Q: The target is a transcriptional repressor from Betaproteobacteria: MIANPDTAHSHPAAPDAPSARELITARGGRVTRTRVAVLDVLRSAPRPLNHDQIAAELEAAGEQHDRVTLYRALDWLVEQGIATRVAGSDRAWKFELVRDTGHRHAHFHCQRCGRVLCLDEVEPALAGALPAGFRLEQAELVLHGACADCTAPPPTP

The starting minibinder is: QRRYTFTVTADVEFPGRPIPITLTMRFVSDDDDDDRVDALRAYSVVAFKRRVRRLFGDGPRMRIRVRRRQ

Backbone model:
């Protein structure tokens, strides 16, 4: 459904987030049981979790896993921008989902037809630590140009 | 709470045509003291440059303009 002008990213429905399977597939990834299970654990977590906490949640959910497979799934999720690493207090990384809340996203605006396209990319932290006392509420990056329909050659009959 | 909105715009120079790129950021503070607003402006410029560099590498020149919305 991506790139439909009527459903362009401008206003995603808030609590109806895509399933774990849908998120993985949208990144071109192979849907594995461990990727789905880890993503679901992170989605349900109220705070970032470290490796041991994620492993415990998988065991509580009845998911079999080994350490290497868990680490590979987390690495893949981070590489794809579905999850992010957060510094932990004891030199251990914690992990959380990158929330699709509209805080940081990119749009392409076609200057010829006015179409707005959502770019399916998760942006990392933009510039490091914010000045003390401030929080980033929203960031929007807009590129202006001509969309594929406005630059494509006419179809031959 | 107090909101601070910055819009950073540049025509990013590429072979051919410049590409207009805009970054808008909205910040929230629990403090009413505005003395650190200049730091937010600087942060916004750095964030813009990093994002453009990530998208397009270290090549393009840019003429950057920053506007604060009230």
């Amino acid at each position: 459904m991506i790139a439909n002008p009527d459903t362009a990213h401008s206003h995603p429905a808030a609590p109806d987030a895509p399933s774990a399977r849908e998120l993985i597939t949208a990144r071109g990834g192979r849907v594995t049981r461990t990727r789905v299970a880890v993503l679901d654990v992170l989605r349900s977590a109220p705070r970032p979790l470290n490796h041991d906490q994620i492993a415990a949640e998988l065991e509580a959910a009845g998911e079999q896993h080994d350490r290497v497979t868990l680490y590979r799934a987390l690495d893949w999720l981070v590489e794809q921008g579905i999850a992010t690493r957060v510094a932990g207090s004891d030199r251990a990384w914690k992990f959380e989902l990158v929330r699709d809340t509209g805080h940081r996203h990119a749009h392409f605006h076609c200057q010829r037809c006015g179409r707005v396209l959502c770019l399916d990319e998760v942006e990392p932290a933009l510039a490091g630590a914010l000045p003390a006392g401030f929080r980033l509420e929203q960031a929007e990056l807009v590129l202006h140009g001509a969309c594929a329909d406005c630059t494509a050659p006419p179809p031959t009959p | 709470q107090r909101r601070y909105t910055f819009t950073v715009t540049a025509d990013v120079e590429f072979p051919g045509r410049p590409i207009p790129i805009t970054l808008t950021m909205r910040f929230v503070s629990d403090d009413d003291d505005d003395d650190r607003v200049d730091a937010l402006r600087a942060y916004s410029v750095v964030a813009f440059k990093r994002r453009v560099r990530r998208l397009f590498g270290d090549g393009p020149r840019m003429r950057i303009r920053v506007r604060r919305r009230q």

A: All structures and outcomes discussed here are computed predictions, untested by experiment.

Q: What do the binder mutations Pro20Ile and Ala47Ser do?

A: They are predicted to improve binding, so this mutant becomes the reference, the design to build on and compare against. On the binder's second strand, Ile20 keeps proline's backbone pairing with target His144. On its helix, Ser47 still touches target Leu126 and adds a hydrogen bond to the backbone of Ala127. That bond may help, as may isoleucine's better fit to a strand, but neither mutation is isolated.

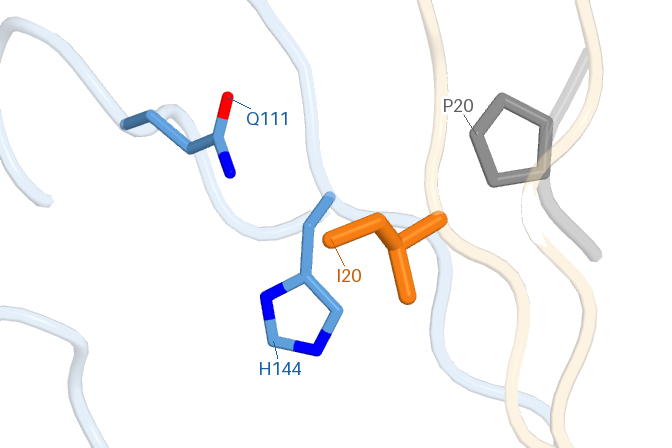
Pro20Ile beside target Gln111 and His144, with the old side chain gray, the new one orange and target residues blue. The close-ups each come from a single predicted structure, whose polar contacts are dashed; the text counts only contacts that most of the models share.

Q: What about Val37Leu with Arg51Thr?

A: Predicted binding improves, and both are carried forward. Helix position 37 has no lasting target contact either way. Arg51 only brushes the target, whereas Thr51 rests against target Pro124 and Leu141 and hydrogen-bonds to the backbone of Ala125. Threonine's methyl and hydroxyl plausibly suit this mix of nonpolar side chains and exposed backbone.

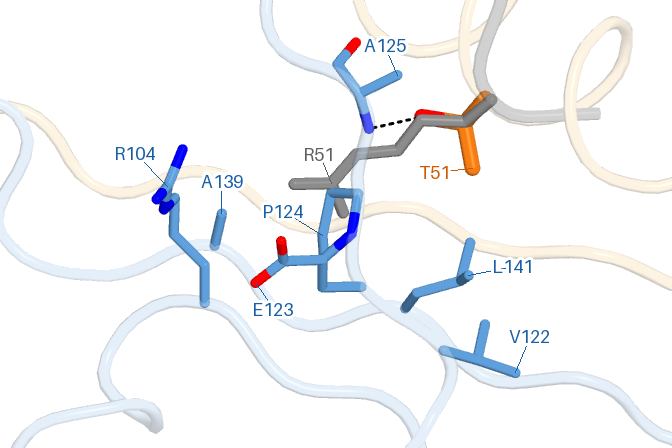
Arg51Thr among target residues including Pro124, Ala125 and Leu141.

Q: And Phe27Glu with Arg50Ile?

A: This pair is predicted to impair binding severely and is dropped. In the reference, the strand's Phe27 lies against target Leu130 and Leu136, while the helix's Arg50 hydrogen-bonds to the backbone of target Leu126. The mutant cannot be placed reliably, so its contacts are unknown. Putting a charge between two leucines is a likely cost.

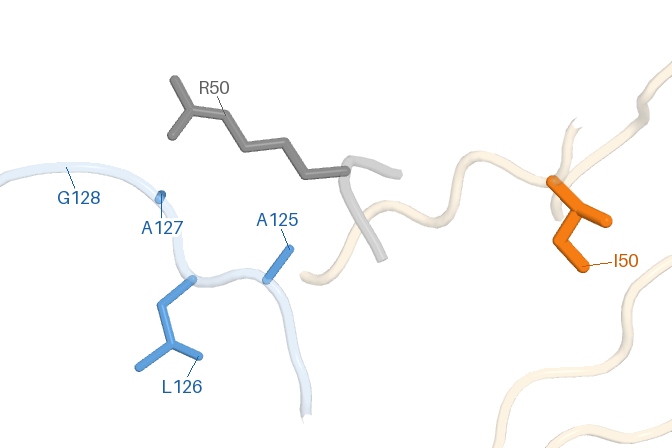
Arg50Ile, overlaid on the reference pose, beside target Ala125 to Gly128.

Q: How do Ile19Met, Thr22Glu and Val46Arg fare?

A: Together they are predicted to improve binding, giving a new reference. On the strand, Met19 reaches target Leu143, where isoleucine only grazes His144. Binder Glu22 keeps the backbone pairing with target Val142 and adds a hydrogen bond to His144. On the helix, Arg46 largely gives up valine's contact with target Ala127, so the strand mutations seem the likelier contributors.

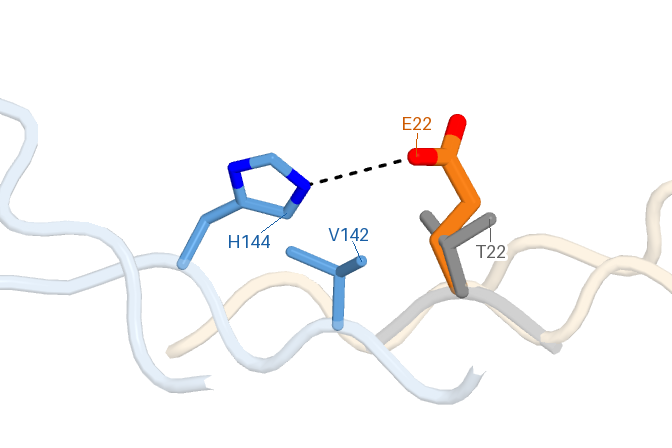
Thr22Glu near target Val142 and His144, with the old binder overlaid on the new pose.

Q: What happens with Ser47Leu and Phe56Met?

A: They impair predicted binding, so the reference stands. Binder Leu47 touches target Ala125 but loses serine's contact with Leu126 and its bond to the Ala127 backbone. Hydrogen bonds to target Gly128 and His144 also disappear. Binder position 56 has no stable contact before or after, which suggests the trouble is a bulky side chain at 47.

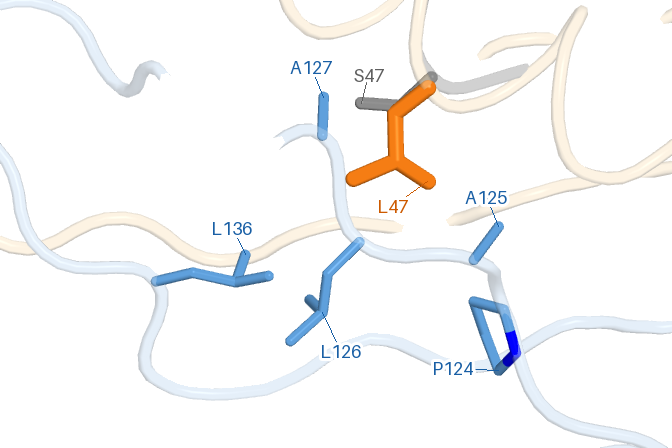
Ser47Leu with target Pro124 to Ala127 and Leu136.

Q: How about Arg50Ala and Leu55Phe?

A: Predicted binding is about the same, and neither is kept. On the helix, Ala50 loses arginine's bond to the target's Leu126 backbone, while Phe55 extends leucine's contact from target Val122 to Glu123. Either that bond is dispensable or the added packing offsets its loss.

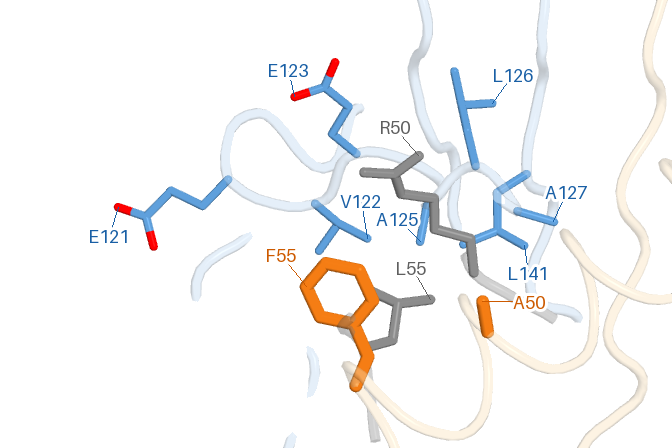
Leu55Phe and Arg50Ala near target Val122, Glu123, Ala125 and Leu126.

Q: What comes of Val52Ala with Arg54Asp?

A: Modelled binding hardly moves, so the reference stays. Helix position 52 makes no persistent target contact, and position 54 only skims target Ala125 with either residue, which may be why reversing its charge is tolerated.

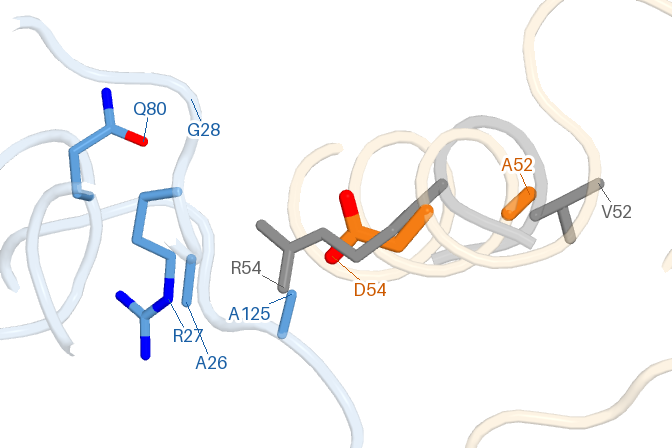
Arg54Asp and Val52Ala with target residues including Ala26 and Ala125.

Q: And Ile20Thr with Glu22Thr?

A: No real change is predicted, and they are set aside. Both threonines preserve the backbone pairing, with target His144 and Val142 respectively. Glutamate's hydrogen bond to target His144 is lost, suggesting that it is not essential.

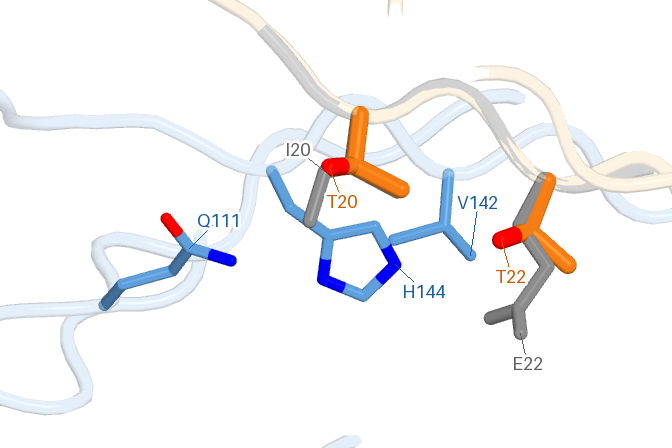
Ile20Thr and Glu22Thr by target Gln111, Val142 and His144, with the old binder superimposed on the new pose.

Q: What do Thr9Val and Ile21Val do?

A: They leave predicted binding much as it is and are not adopted. Position 9, on the binder's first strand, has no regular target partner. Binder Val21 meets target Leu143 just as isoleucine does, so a smaller branched hydrophobe appears sufficient.

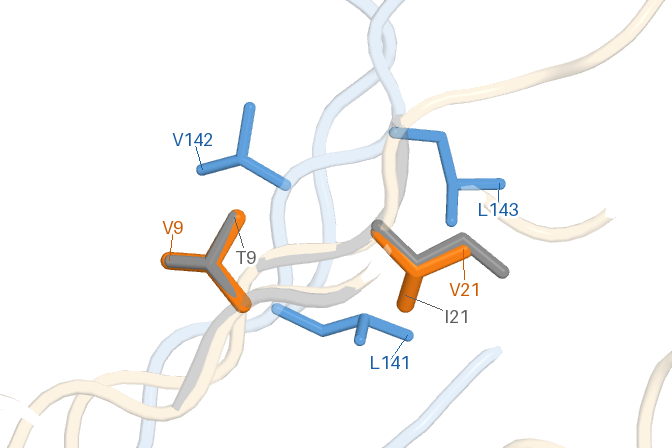
Ile21Val and Thr9Val with target Leu141 to Leu143, the old binder overlaid on the new pose.

Q: What about Asp30Glu and Leu40Ile?

A: The prediction is level with the reference, which remains. In the binder's loop, Glu30 loses aspartate's salt bridge to target Arg135, apparently at little cost. On the helix, Ile40 covers target Pro131 and Phe134 like the similarly nonpolar leucine.

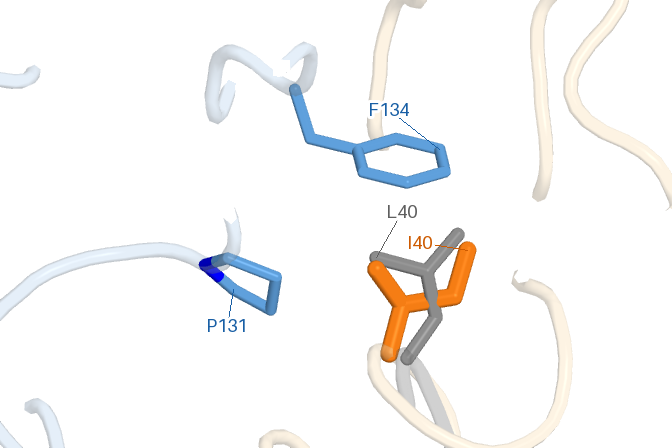
Leu40Ile against target Pro131 and Phe134, with the old binder placed on the new pose.

Q: How does the mutant with Arg36Asn and Ala39Leu compare?

A: It is expected to bind about equally and is not retained. The loop's Asn36 still touches target Phe134 but lacks arginine's bond to the Ala132 backbone. The helix's Leu39 keeps alanine's contact with target Pro131, while binder Leu40 and Tyr43 lose theirs, so the extra bulk seems merely to redistribute packing.

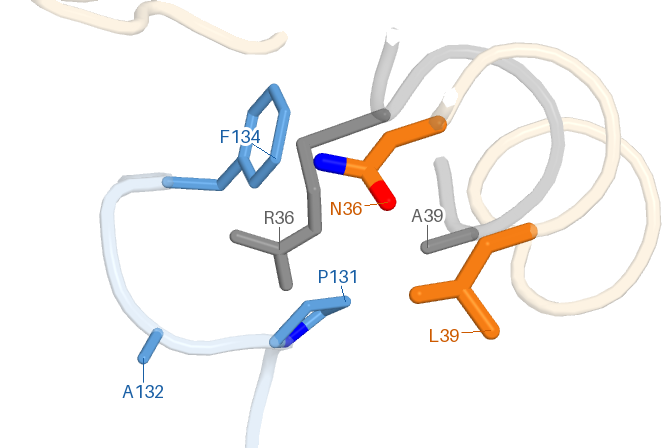
Arg36Asn and Ala39Leu around target Pro131, Ala132 and Phe134.

Q: And Tyr4Phe with Leu55Tyr?

A: Computed binding is essentially unchanged, so the reference holds. On the first strand, Phe4 meets target Phe134 as tyrosine does, suggesting the ring is enough. Binder Tyr55 stays on target Val122 and adds a hydrogen bond to the Glu123 backbone, without evident benefit.

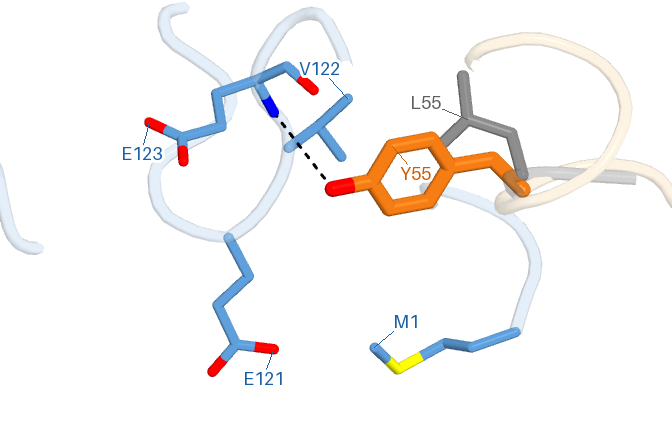
Leu55Tyr near target Glu121 to Glu123, with the old binder superimposed on the new pose.

Q: What follows from Arg26Lys and Val28Tyr?

A: They are predicted to be neutral and are left out. Both strand residues keep their backbone pairing. Binder Lys26 loses arginine's salt bridge to target Glu137 and side-chain bond to Gln138. Binder Tyr28 spreads beyond valine's contact with target Glu137 onto Arg135, perhaps compensating.

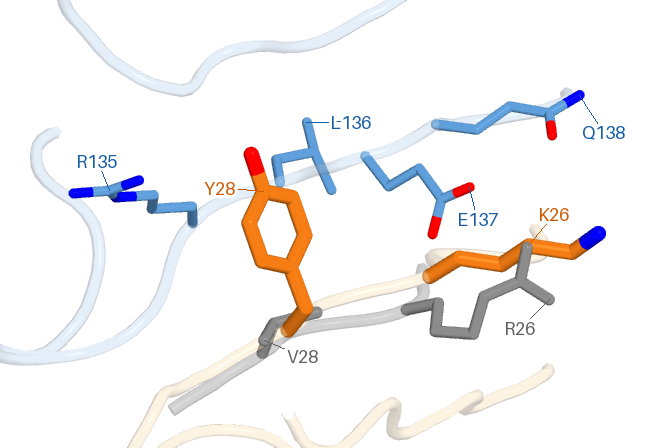
Arg26Lys and Val28Tyr along target Arg135 to Gln138.

Q: What about Leu23Arg with Arg26Thr?

A: These are predicted to impair binding, and neither is carried forward. The strand's Arg23 keeps leucine's contacts with target Pro124 and Leu141 and bonds to the Ala125 backbone, but brings charge into a nonpolar spot. Binder Thr26 loses the salt bridge to target Glu137 and the side-chain bond to Gln138. Bonds to target His144 and Gly133 vanish elsewhere. Since the Lys26 mutant tolerates losing that bridge, the charge at 23 or the shorter side chain at 26 may be responsible.

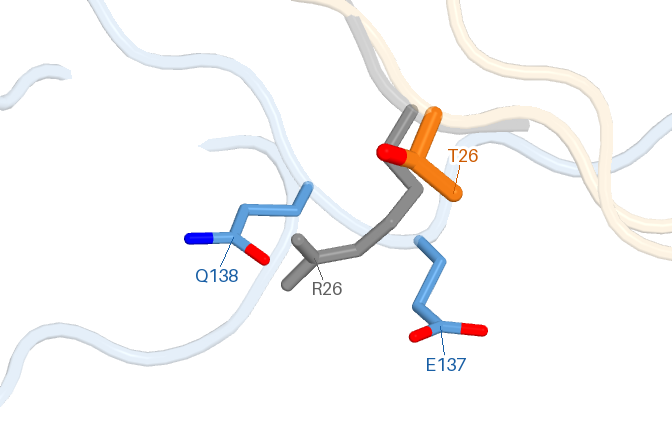
Arg26Thr opposite target Glu137 and Gln138.

Q: What if Arg26Lys and Val28Tyr are joined by Arg54Tyr?

A: Predicted binding again matches the reference, which is kept. Binder Lys26 and Tyr28 make the same trade as before. The helix's Tyr54 swaps arginine's glancing contacts for another, with target Met1, so its ring seems to find little to rest on.

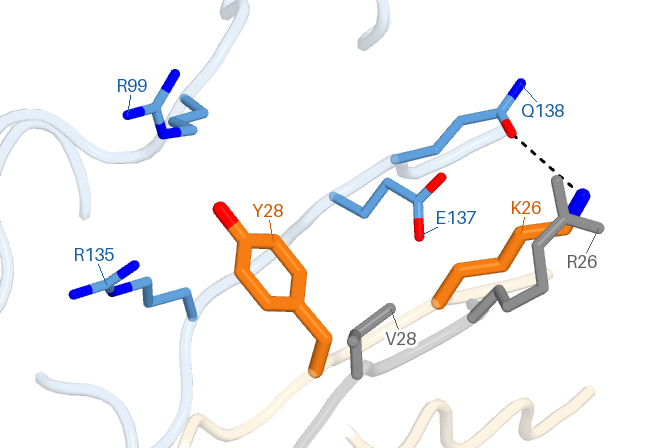
Arg26Lys and Val28Tyr with target Arg99, Arg135, Glu137 and Gln138.

Q: And Leu23Tyr with Val28His?

A: Little difference is predicted, so these are not kept. Binder Tyr23 retains leucine's contacts, reaches target Ala139 and Glu140, and bonds to the Ala125 backbone. Binder His28 adds hydrogen bonds to target Arg135 and Glu137 that valine cannot make. Losses may cancel these gains: binder Met19 leaves target Leu143, and binder Arg26 loses its salt bridge.

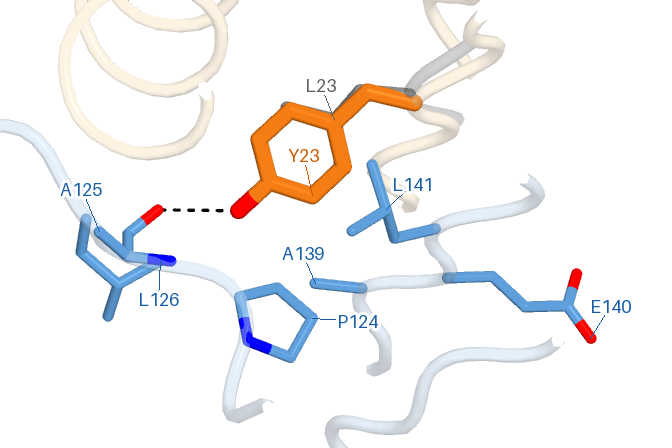
Leu23Tyr among target Pro124 to Leu126 and Ala139 to Leu141.

Q: Which design is best overall?

A: The reference carrying Ile19Met, Pro20Ile, Thr22Glu, Val37Leu, Val46Arg, Ala47Ser and Arg51Thr, which together are predicted to improve binding greatly over the start: QRRYTFTVTADVEFPGRPMIIELTMRFVSDDDDDDRLDALRAYSVRSFKRTVRRLFGDGPRMRIRVRRRQ

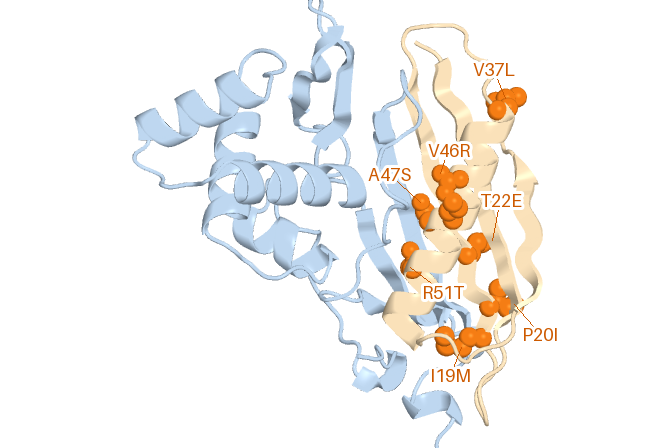
The final complex, with the target pale blue, the binder pale orange and the mutated side chains as orange spheres.

Q: What does this target want from a binder?

A: The predictions favor a binder strand whose positions 20, 22, 24, 26 and 28 pair with the target's backbone from His144 back to Arg135, tolerating some variety in side chain. On the strand's other face, they favor hydrophobic residues: binder Met19 and Ile21 on target Leu143, leucine or tyrosine at 23 on target Pro124 and Leu141, and binder Met25 and Phe27 on the target's Leu130 and Leu136 patch.

From the helix, they favor nonpolar or aromatic residues at 39, 40 and 43 around target Pro131 and Phe134, and small hydroxyl-bearing ones at 47 and 51 that bond to the target's backbone at Ala127 and Ala125. They argue against charge at binder positions 23 and 27 and bulk at 47, though each warning is inferred from a double mutant.